# Shaping a minibinder for an O-methyltransferase

Picture a glutamine on a helix, its polar amide standing among leucine and valine side chains. It marks our site on the target, an O-methyltransferase from Francisellaceae. Every structure and outcome we will discuss comes from prediction, and no binding has been measured.

Here is the target: MSIKSLFKSSSLDDYIDTNSVKLDVIAQQLFNKAKNDELSHMLSSPNQLQLLSLLLKIINVKRVLEIGVFRGFSTLVMAQALADDATIEACDIGYEYLKPYEHFWQQAKVEHKINLNIAPALETLDRFLQQQLKFDFVYIDADKPNYINYYEKALALMDSGGLIAIDNVLWSGRVADKSNNEVNTLVIRQLNNLIHDDKRVDACIIPIGDGINLLRKR

And here is our starting minibinder, 70 residues long: RRYDYTDEEQAVLVKFLKVYGYSGKLIDFKGMTDDEKAKVLKEYIRANPDLAKKYGLKEEDAEIIARLVR

Modelled complex:
Amino acid sequence: MSIKSLFKSSSLDDYIDTNSVKLDVIAQQLFNKAKNDELSHMLSSPNQLQLLSLLLKIINVKRVLEIGVFRGFSTLVMAQALADDATIEACDIGYEYLKPYEHFWQQAKVEHKINLNIAPALETLDRFLQQQLKFDFVYIDADKPNYINYYEKALALMDSGGLIAIDNVLWSGRVADKSNNEVNTLVIRQLNNLIHDDKRVDACIIPIGDGINLLRKR
Amino acid sequence: RRYDYTDEEQAVLVKFLKVYGYSGKLIDFKGMTDDEKAKVLKEYIRANPDLAKKYGLKEEDAEIIARLVR
Repeated sequence: MSIKSLFKSSSLDDYIDTNSVKLDVIAQQLFNKAKNDELSHMLSSPNQLQLLSLLLKIINVKRVLEIGVFRGFSTLVMAQALADDATIEACDIGYEYLKPYEHFWQQAKVEHKINLNIAPALETLDRFLQQQLKFDFVYIDADKPNYINYYEKALALMDSGGLIAIDNVLWSGRVADKSNNEVNTLVIRQLNNLIHDDKRVDACIIPIGDGINLLRKR
Repeated sequence: RRYDYTDEEQAVLVKFLKVYGYSGKLIDFKGMTDDEKAKVLKEYIRANPDLAKKYGLKEEDAEIIARLVR
């Protein structure tokens, strides 16, 4: 039985979304605006973000590192799930895709939880390493060529027991297509293999959205 | 084509992918032969000497990488 065949049923996808996704009015407005905008395929799945919301609550996350902001949808949903005293360090190389959407954070009254870092993410992460910052939860949803580098730095920015969630790890099925050797596919395929063998983590690929590789630092 | 790499191929591939991500300079391999890819990859490694040294990536590795990327 293939995971692909199970999760390609449109009626099953609709059933899951109907019984799983719970966006408030403001998050729904952001999602609807972004769905009708350019590059809508880059949006995080609401169902995936519902899972992240649960994880943030279960482990009482206080410090989130988000690598990749785009239009701020995942940032908003995570900020809404966090306690009042928790923070997100949100990293993106550019502000242009976020700028028309950032007001949704203010409307949801979560902007005080979010620290935006506009720079190449590897530079921001190196600054955090020099400051000896630690994070409880890391969400990686950014430029694919750097995913292995992001993974290594995320582990260094984390104590034992922290979680990393890496989005797009199935890469629309391309990771399983042996004839596909495009560099983005190779990065993701090699990352999944490295994580599987990494003694520093416990890991599981969850076939939700475009796949999440979810791992806990030992 | 299999993606079960030898240990050497996997080690070289991972070194390249780390350098490739860090450099921010993307290569379009579409339509290239293995020989053309190897030449581009040698030039790429020469152009990024500090990153190549940091991750142990050598110009000789370009022939291996060229067979693995498309």

That glutamine is Gln190, and any residue numbered above 70 is likewise the target's. The binder lays its first helix across the site, with Leu17 against Ile148, Leu186, Val187 and Gln190. Its N-terminal loop reaches Lys178 and Arg189, and its C-terminus meets Asn181.

A script chooses the substitutions, all in the binder. We compare each design with the best so far, which I'll call the working design.

## Leucine 17 to valine, tyrosine 22 to lysine, leucine 68 to isoleucine

This design ranks far worse, and the model cannot place it reliably. Valine shortens the hydrophobic side chain at 17, while lysine replaces a first-helix ring that lay against target Leu122, Asn149 and Lys153. Leu68, in the fourth helix, only grazed the target. Lost packing or repulsion from Lys153 could be responsible.

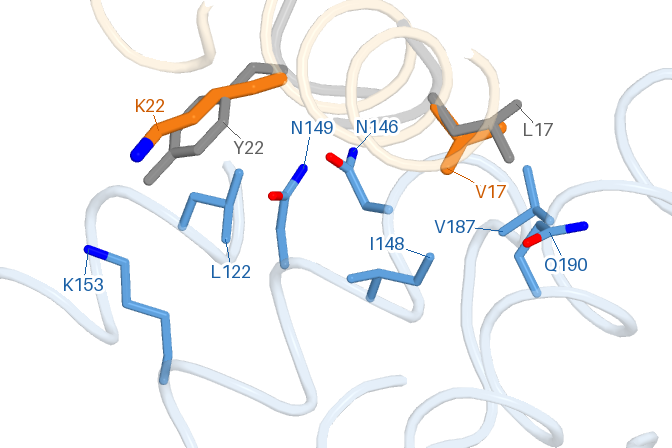
Leucine 17 to valine and tyrosine 22 to lysine near Ile148, Lys153 and Gln190, with old side chains gray, new ones orange and target residues blue. The close-ups each come from a single predicted structure, whose polar contacts are dashed; a bond that most other predictions lack is treated as absent in the text.

## Glutamine 10 to alanine, leucine 13 to threonine, leucine 68 to histidine

Together these are expected to hurt. On the first helix, Ala10 loses a faint contact with target Asn193, and Thr13 rests on Leu186 where leucine rested on Gln190. His68 stays peripheral, and binder Val69 leaves Leu186. Thinner coverage of the target helix may be the cost.

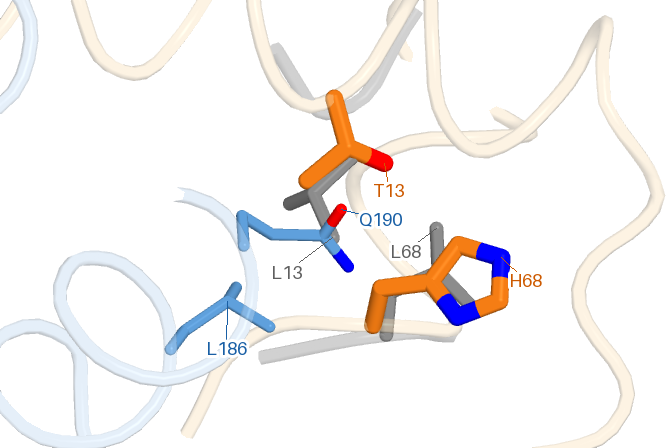
Leucine 13 to threonine and leucine 68 to histidine, with target Leu186 and Gln190.

## Leucine 13 to serine, lysine 18 to arginine

We get a better predicted binder. Serine still sits against Gln190 and adds a hydrogen bond that leucine's side chain cannot make. Further along the helix, Arg18 keeps lysine's contacts with Ile148 and Asn149, adds another hydrogen bond to Asn149 and reaches acidic Glu152. In the N-terminal loop, Arg2 now pairs with Asp197 and Tyr5 bonds to Arg189. Better polar matching is a plausible reason, and both substitutions enter the working design.

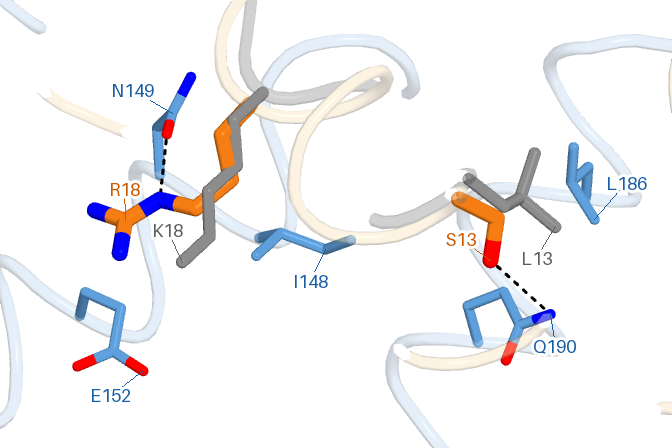
Leucine 13 to serine and lysine 18 to arginine, with target Asn149, Glu152 and Gln190.

## Tyrosine 3 to leucine, tyrosine 5 to tryptophan, arginine 18 to asparagine

The modelled interface deteriorates sharply, leaving no trustworthy pose. Tyr3 lay against target Ala176, Lys178 and Arg189, and leucine offers less surface. Tryptophan lacks the hydroxyl of Tyr5, and asparagine has neither the reach nor the charge of Arg18. Any of these could matter.

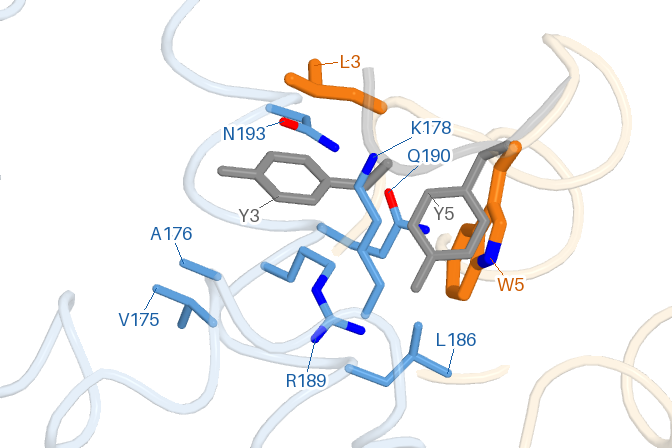
Tyrosine 3 to leucine and tyrosine 5 to tryptophan, overlaid on the earlier pose near Lys178 and Arg189.

## Tyrosine 5 to serine, tyrosine 22 to proline, arginine 70 to methionine

Here we have a much poorer predicted binder, with no dependable placement. Serine removes the ring that covered Arg189 and Gln190. Proline may distort the backbone where Tyr22 bonded to target Asn146, and methionine replaces the terminal residue that held Asn181. We cannot separate the three effects.

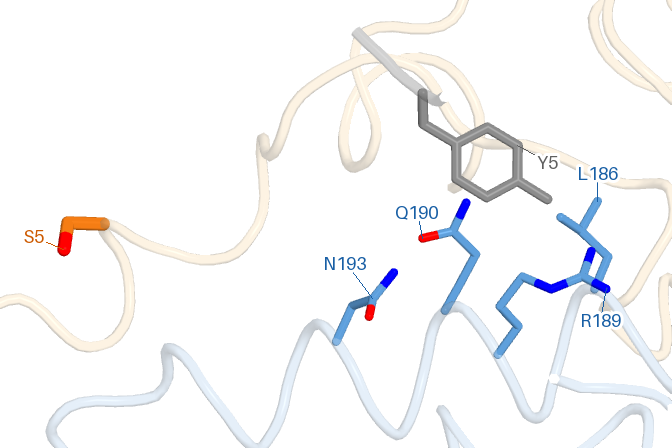
Tyrosine 5 to serine, overlaid on the earlier pose beside Arg189 and Gln190.

## Aspartate 4 to glutamine, tyrosine 55 to glutamine, valine 69 to asparagine

This combination ranks far worse. Loop residue 4 and third-helix residue 55 hardly touched the target to begin with. In the tail, polar Asn69 lies against Asn181, where valine met hydrophobic Val183. At the other end, Arg2 loses its bonds to Asn193 and Asp197, and Tyr5 its bond to Arg189, which may explain the drop.

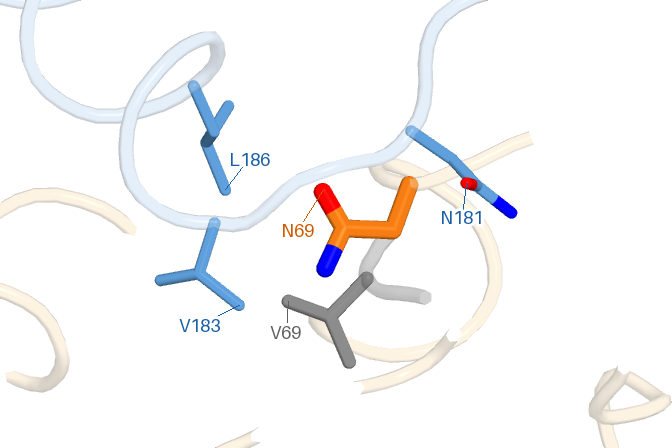
Valine 69 to asparagine, with target Asn181, Val183 and Leu186.

## Aspartate 4 to asparagine, valine 14 to methionine

The pair is expected to hurt. Methionine, on the first helix, extends beyond Leu194 to Ile148 and Gln190, while Asn4 has no lasting contact. Arg18 gains a salt bridge to Glu152 but loses a hydrogen bond to Asn149, and Arg2 loses its bond to Asn193. Perhaps the extra bulk unsettles its neighbours.

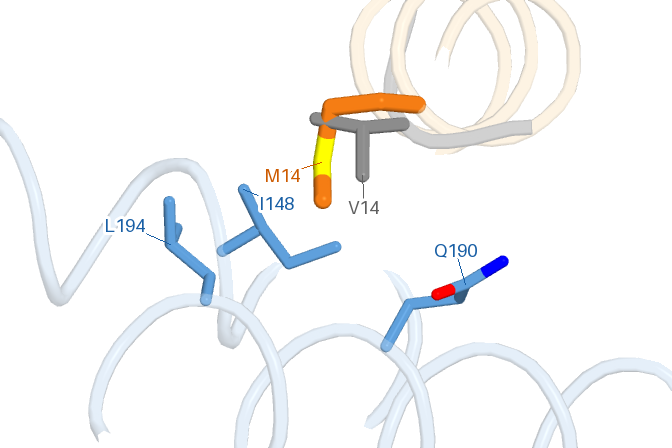
Valine 14 to methionine, with target Ile148, Gln190 and Leu194.

## Serine 13 to asparagine, phenylalanine 29 to isoleucine

We see a large deterioration in the modelled interface. Asn13 still bonds to Gln190, but Ile29, in the loop after the first helix, loses the ring's contact with target Val183. Arg2 also parts from Asp197, and Tyr5 from Arg189. The ring's reach may matter, though it isn't tested alone.

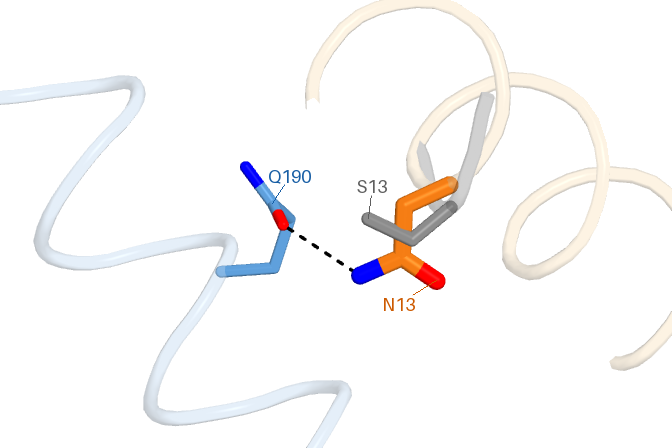
Serine 13 to asparagine beside target Gln190.

## Tyrosine 22 to glutamate, proline 49 to lysine, leucine 68 to methionine

The modelled interface improves. Glu22 keeps the Leu122 contact and the backbone bond to Asn146, but gives up packing on Asn149 and Lys153. Arg18 now packs against Asn149. Position 49, in the third helix, stays off the target, and Met68 only brushes it. An acid may suit the neighbourhood of Lys153, but no salt bridge appears, and the contacts don't settle the cause. We carry all three forward.

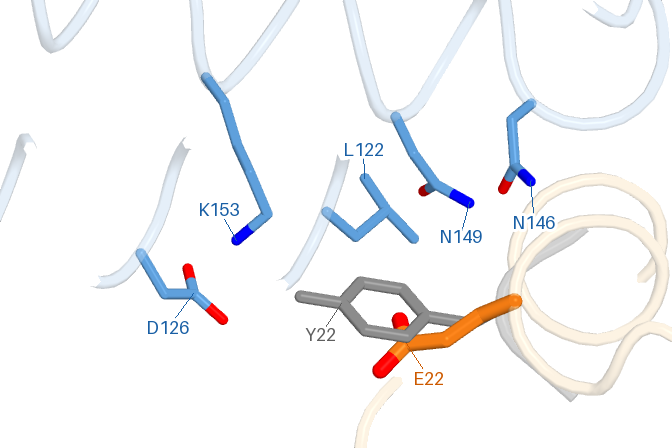
Tyrosine 22 to glutamate, with target Leu122, Asn146 and Lys153.

## Tyrosine 55 to phenylalanine, arginine 70 to histidine

The ranking is essentially unchanged. Phe55 skims target Asn149, as tyrosine did. His70 preserves the backbone-to-backbone bond with Asn181, adds another bond to that backbone and touches Asn180. These additions bring no net gain, so the working design stands.

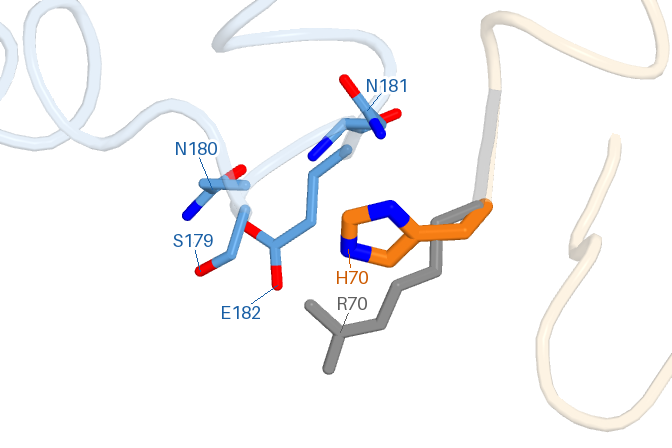
Arginine 70 to histidine, with target Asn180 and Asn181.

## Leucine 17 to glutamate, arginine 18 to isoleucine

This is a far poorer predicted binder, and its pose is uncertain. Glutamate would put a charge into the hydrophobic patch of Ile148, Leu186 and Val187. Isoleucine cannot make arginine's side-chain bond to Asn149. Both look like chemical mismatches.

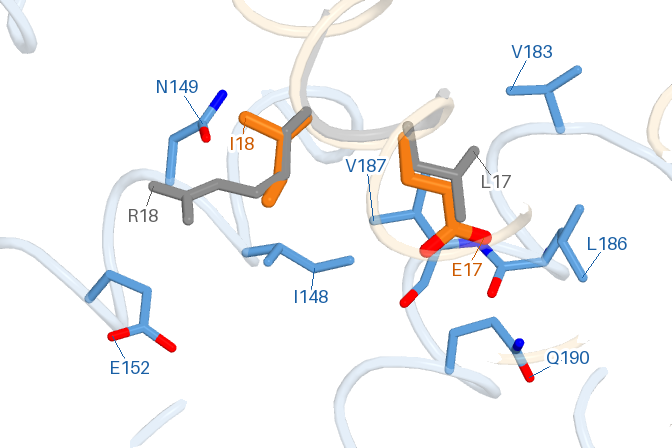
Leucine 17 to glutamate and arginine 18 to isoleucine, overlaid on the earlier pose near Ile148, Asn149 and Val187.

## Tyrosine 5 to phenylalanine, arginine 70 to lysine

Now the design ranks worse. Lys70 holds Asn181 just as arginine did. Phe5, however, loses both the bond to Arg189 and steady contact with the target. That points toward the missing hydroxyl, although binder Val69 also leaves Val183.

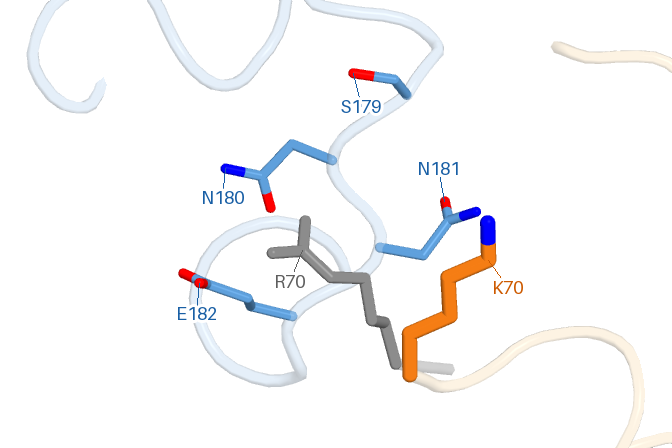
Arginine 70 to lysine beside the target loop from Ser179 to Glu182.

## Arginine 2 to threonine, tyrosine 5 to glutamine, leucine 17 to tyrosine

These are expected to hurt badly. Thr2 stays on Asn193, and Gln5 bonds to Gln190 and Asn193 but abandons Arg189. Tyr17 touches the same target residues as leucine. The lost ring at 5 or an awkward fit at 17 might be responsible, but the contacts don't account for so large a fall.

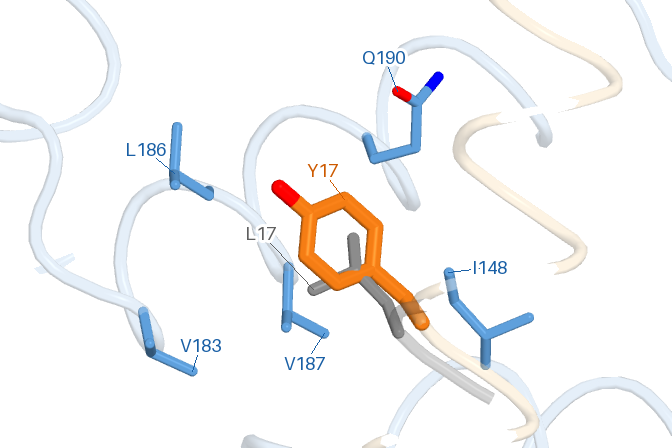
Leucine 17 to tyrosine among target Ile148, Leu186, Val187 and Gln190.

## Arginine 18 to glutamate, arginine 70 to glutamine

The modelled interface deteriorates markedly. Glu18 loses the side-chain bond to Asn149 and brings a negative charge close to target Glu152. Gln70 adds bonds to the backbone of Ser179 and Asn181, yet the binder shifts, and Arg2 and Gln10 let go of Asn193. Charge repulsion is a likely contributor.

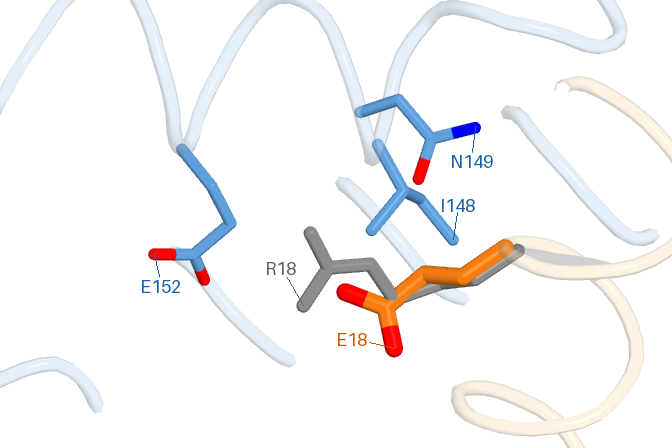
Arginine 18 to glutamate, with target Ile148, Asn149 and Glu152.

## Glutamine 10 to arginine, arginine 70 to asparagine

This design ranks better. Arg10 packs against Asn193, giving up glutamine's hydrogen bonds to it and to Gln190. Asn70 keeps the backbone link to Asn181 and adds bonds to the backbone of Asn181 and Glu182. A short amide may suit that loop, though the credit belongs to the pair. Both join the working design.

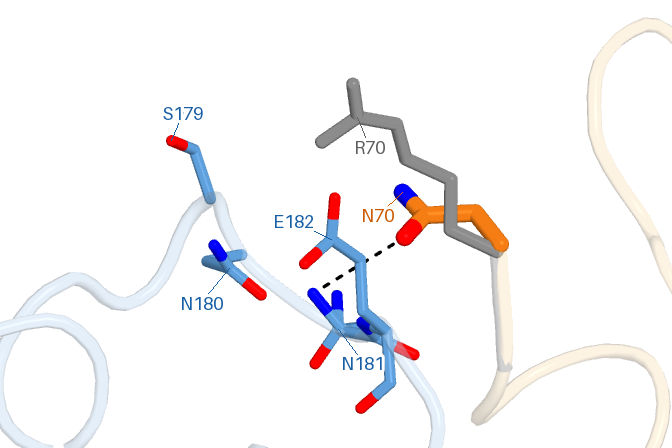
Arginine 70 to asparagine, with target Asn181 and Glu182.

## Tyrosine 5 to phenylalanine, isoleucine 64 to leucine

The result is a poorer predicted binder. Position 64, in the fourth helix, has no steady target contact either way. Phe5 rests on Leu186 and Gln190 but loses Arg189, while Arg2 loses its bonds to His196 and Asp197. Again, the hydroxyl seems to help position this loop.

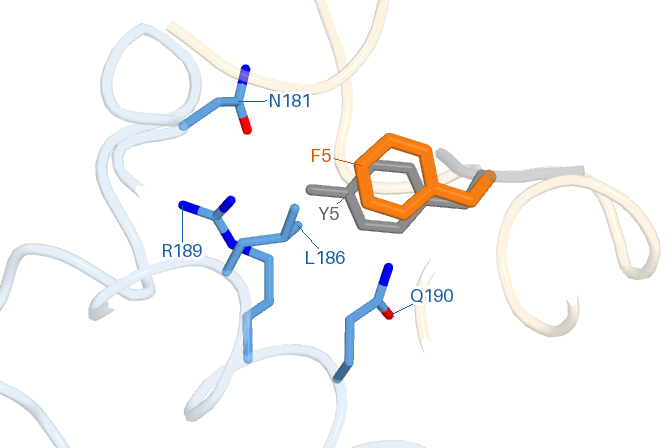
Tyrosine 5 to phenylalanine, with target Leu186, Arg189 and Gln190.

## Arginine 18 to tyrosine, valine 69 to leucine

With these, the design ranks far worse and finds no convincing pose. Val69 made only light contact around Val183, whereas Arg18 engaged Ile148, Asn149 and Glu152. I suspect a neutral, rigid ring poorly replaces that flexible, charged side chain.

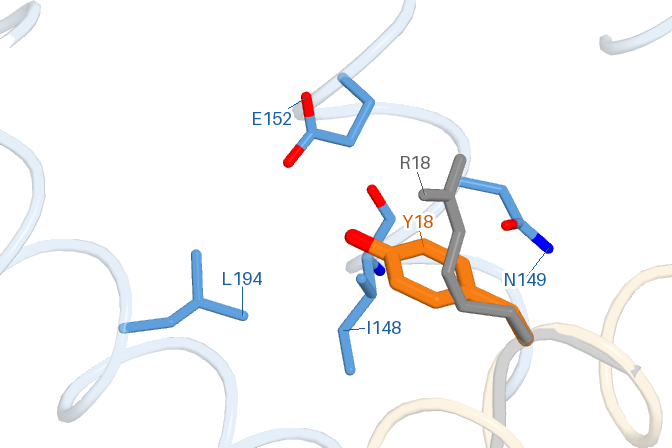
Arginine 18 to tyrosine, overlaid on the earlier pose near Asn149 and Glu152.

## What this target wants

Our best design carries Arg10, Ser13, Arg18, Glu22, Lys49, Met68 and Asn70. It ranks far better than the start, and its interface is predicted with confidence.

Its sequence is: RRYDYTDEERAVSVKFLRVYGESGKLIDFKGMTDDEKAKVLKEYIRANKDLAKKYGLKEEDAEIIARMVN

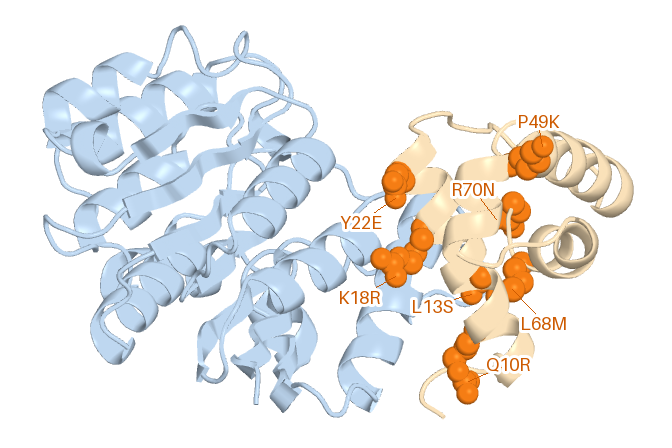
The final complex, with the target pale blue, the binder pale orange and side chains that differ from the start as orange spheres.

Substitutions always came in groups, so each preference is an inference. On the first helix, the predictions favor leucine at 17 against Ile148, Leu186 and Val187, a compact valine at 14 on Leu194, and a small hydrogen-bonding serine at 13 for Gln190. They favor a long, positive side chain at 18, facing Asn149 and Glu152. Position 22 accepts glutamate, with the backbone at 21 and 22 bonded to Asn146.

Around that helix, they favor Arg2 by Asp197, Tyr3 over Lys178 and Arg189, Tyr5 bonded to Arg189, Arg10 on Asn193 and Phe29 on Val183. At 70, several polar residues keep the backbone bond to Asn181, and asparagine also reaches Glu182.

The predictions argue against resizing or charging position 17, making position 18 neutral or acidic, and replacing Tyr5, even with phenylalanine.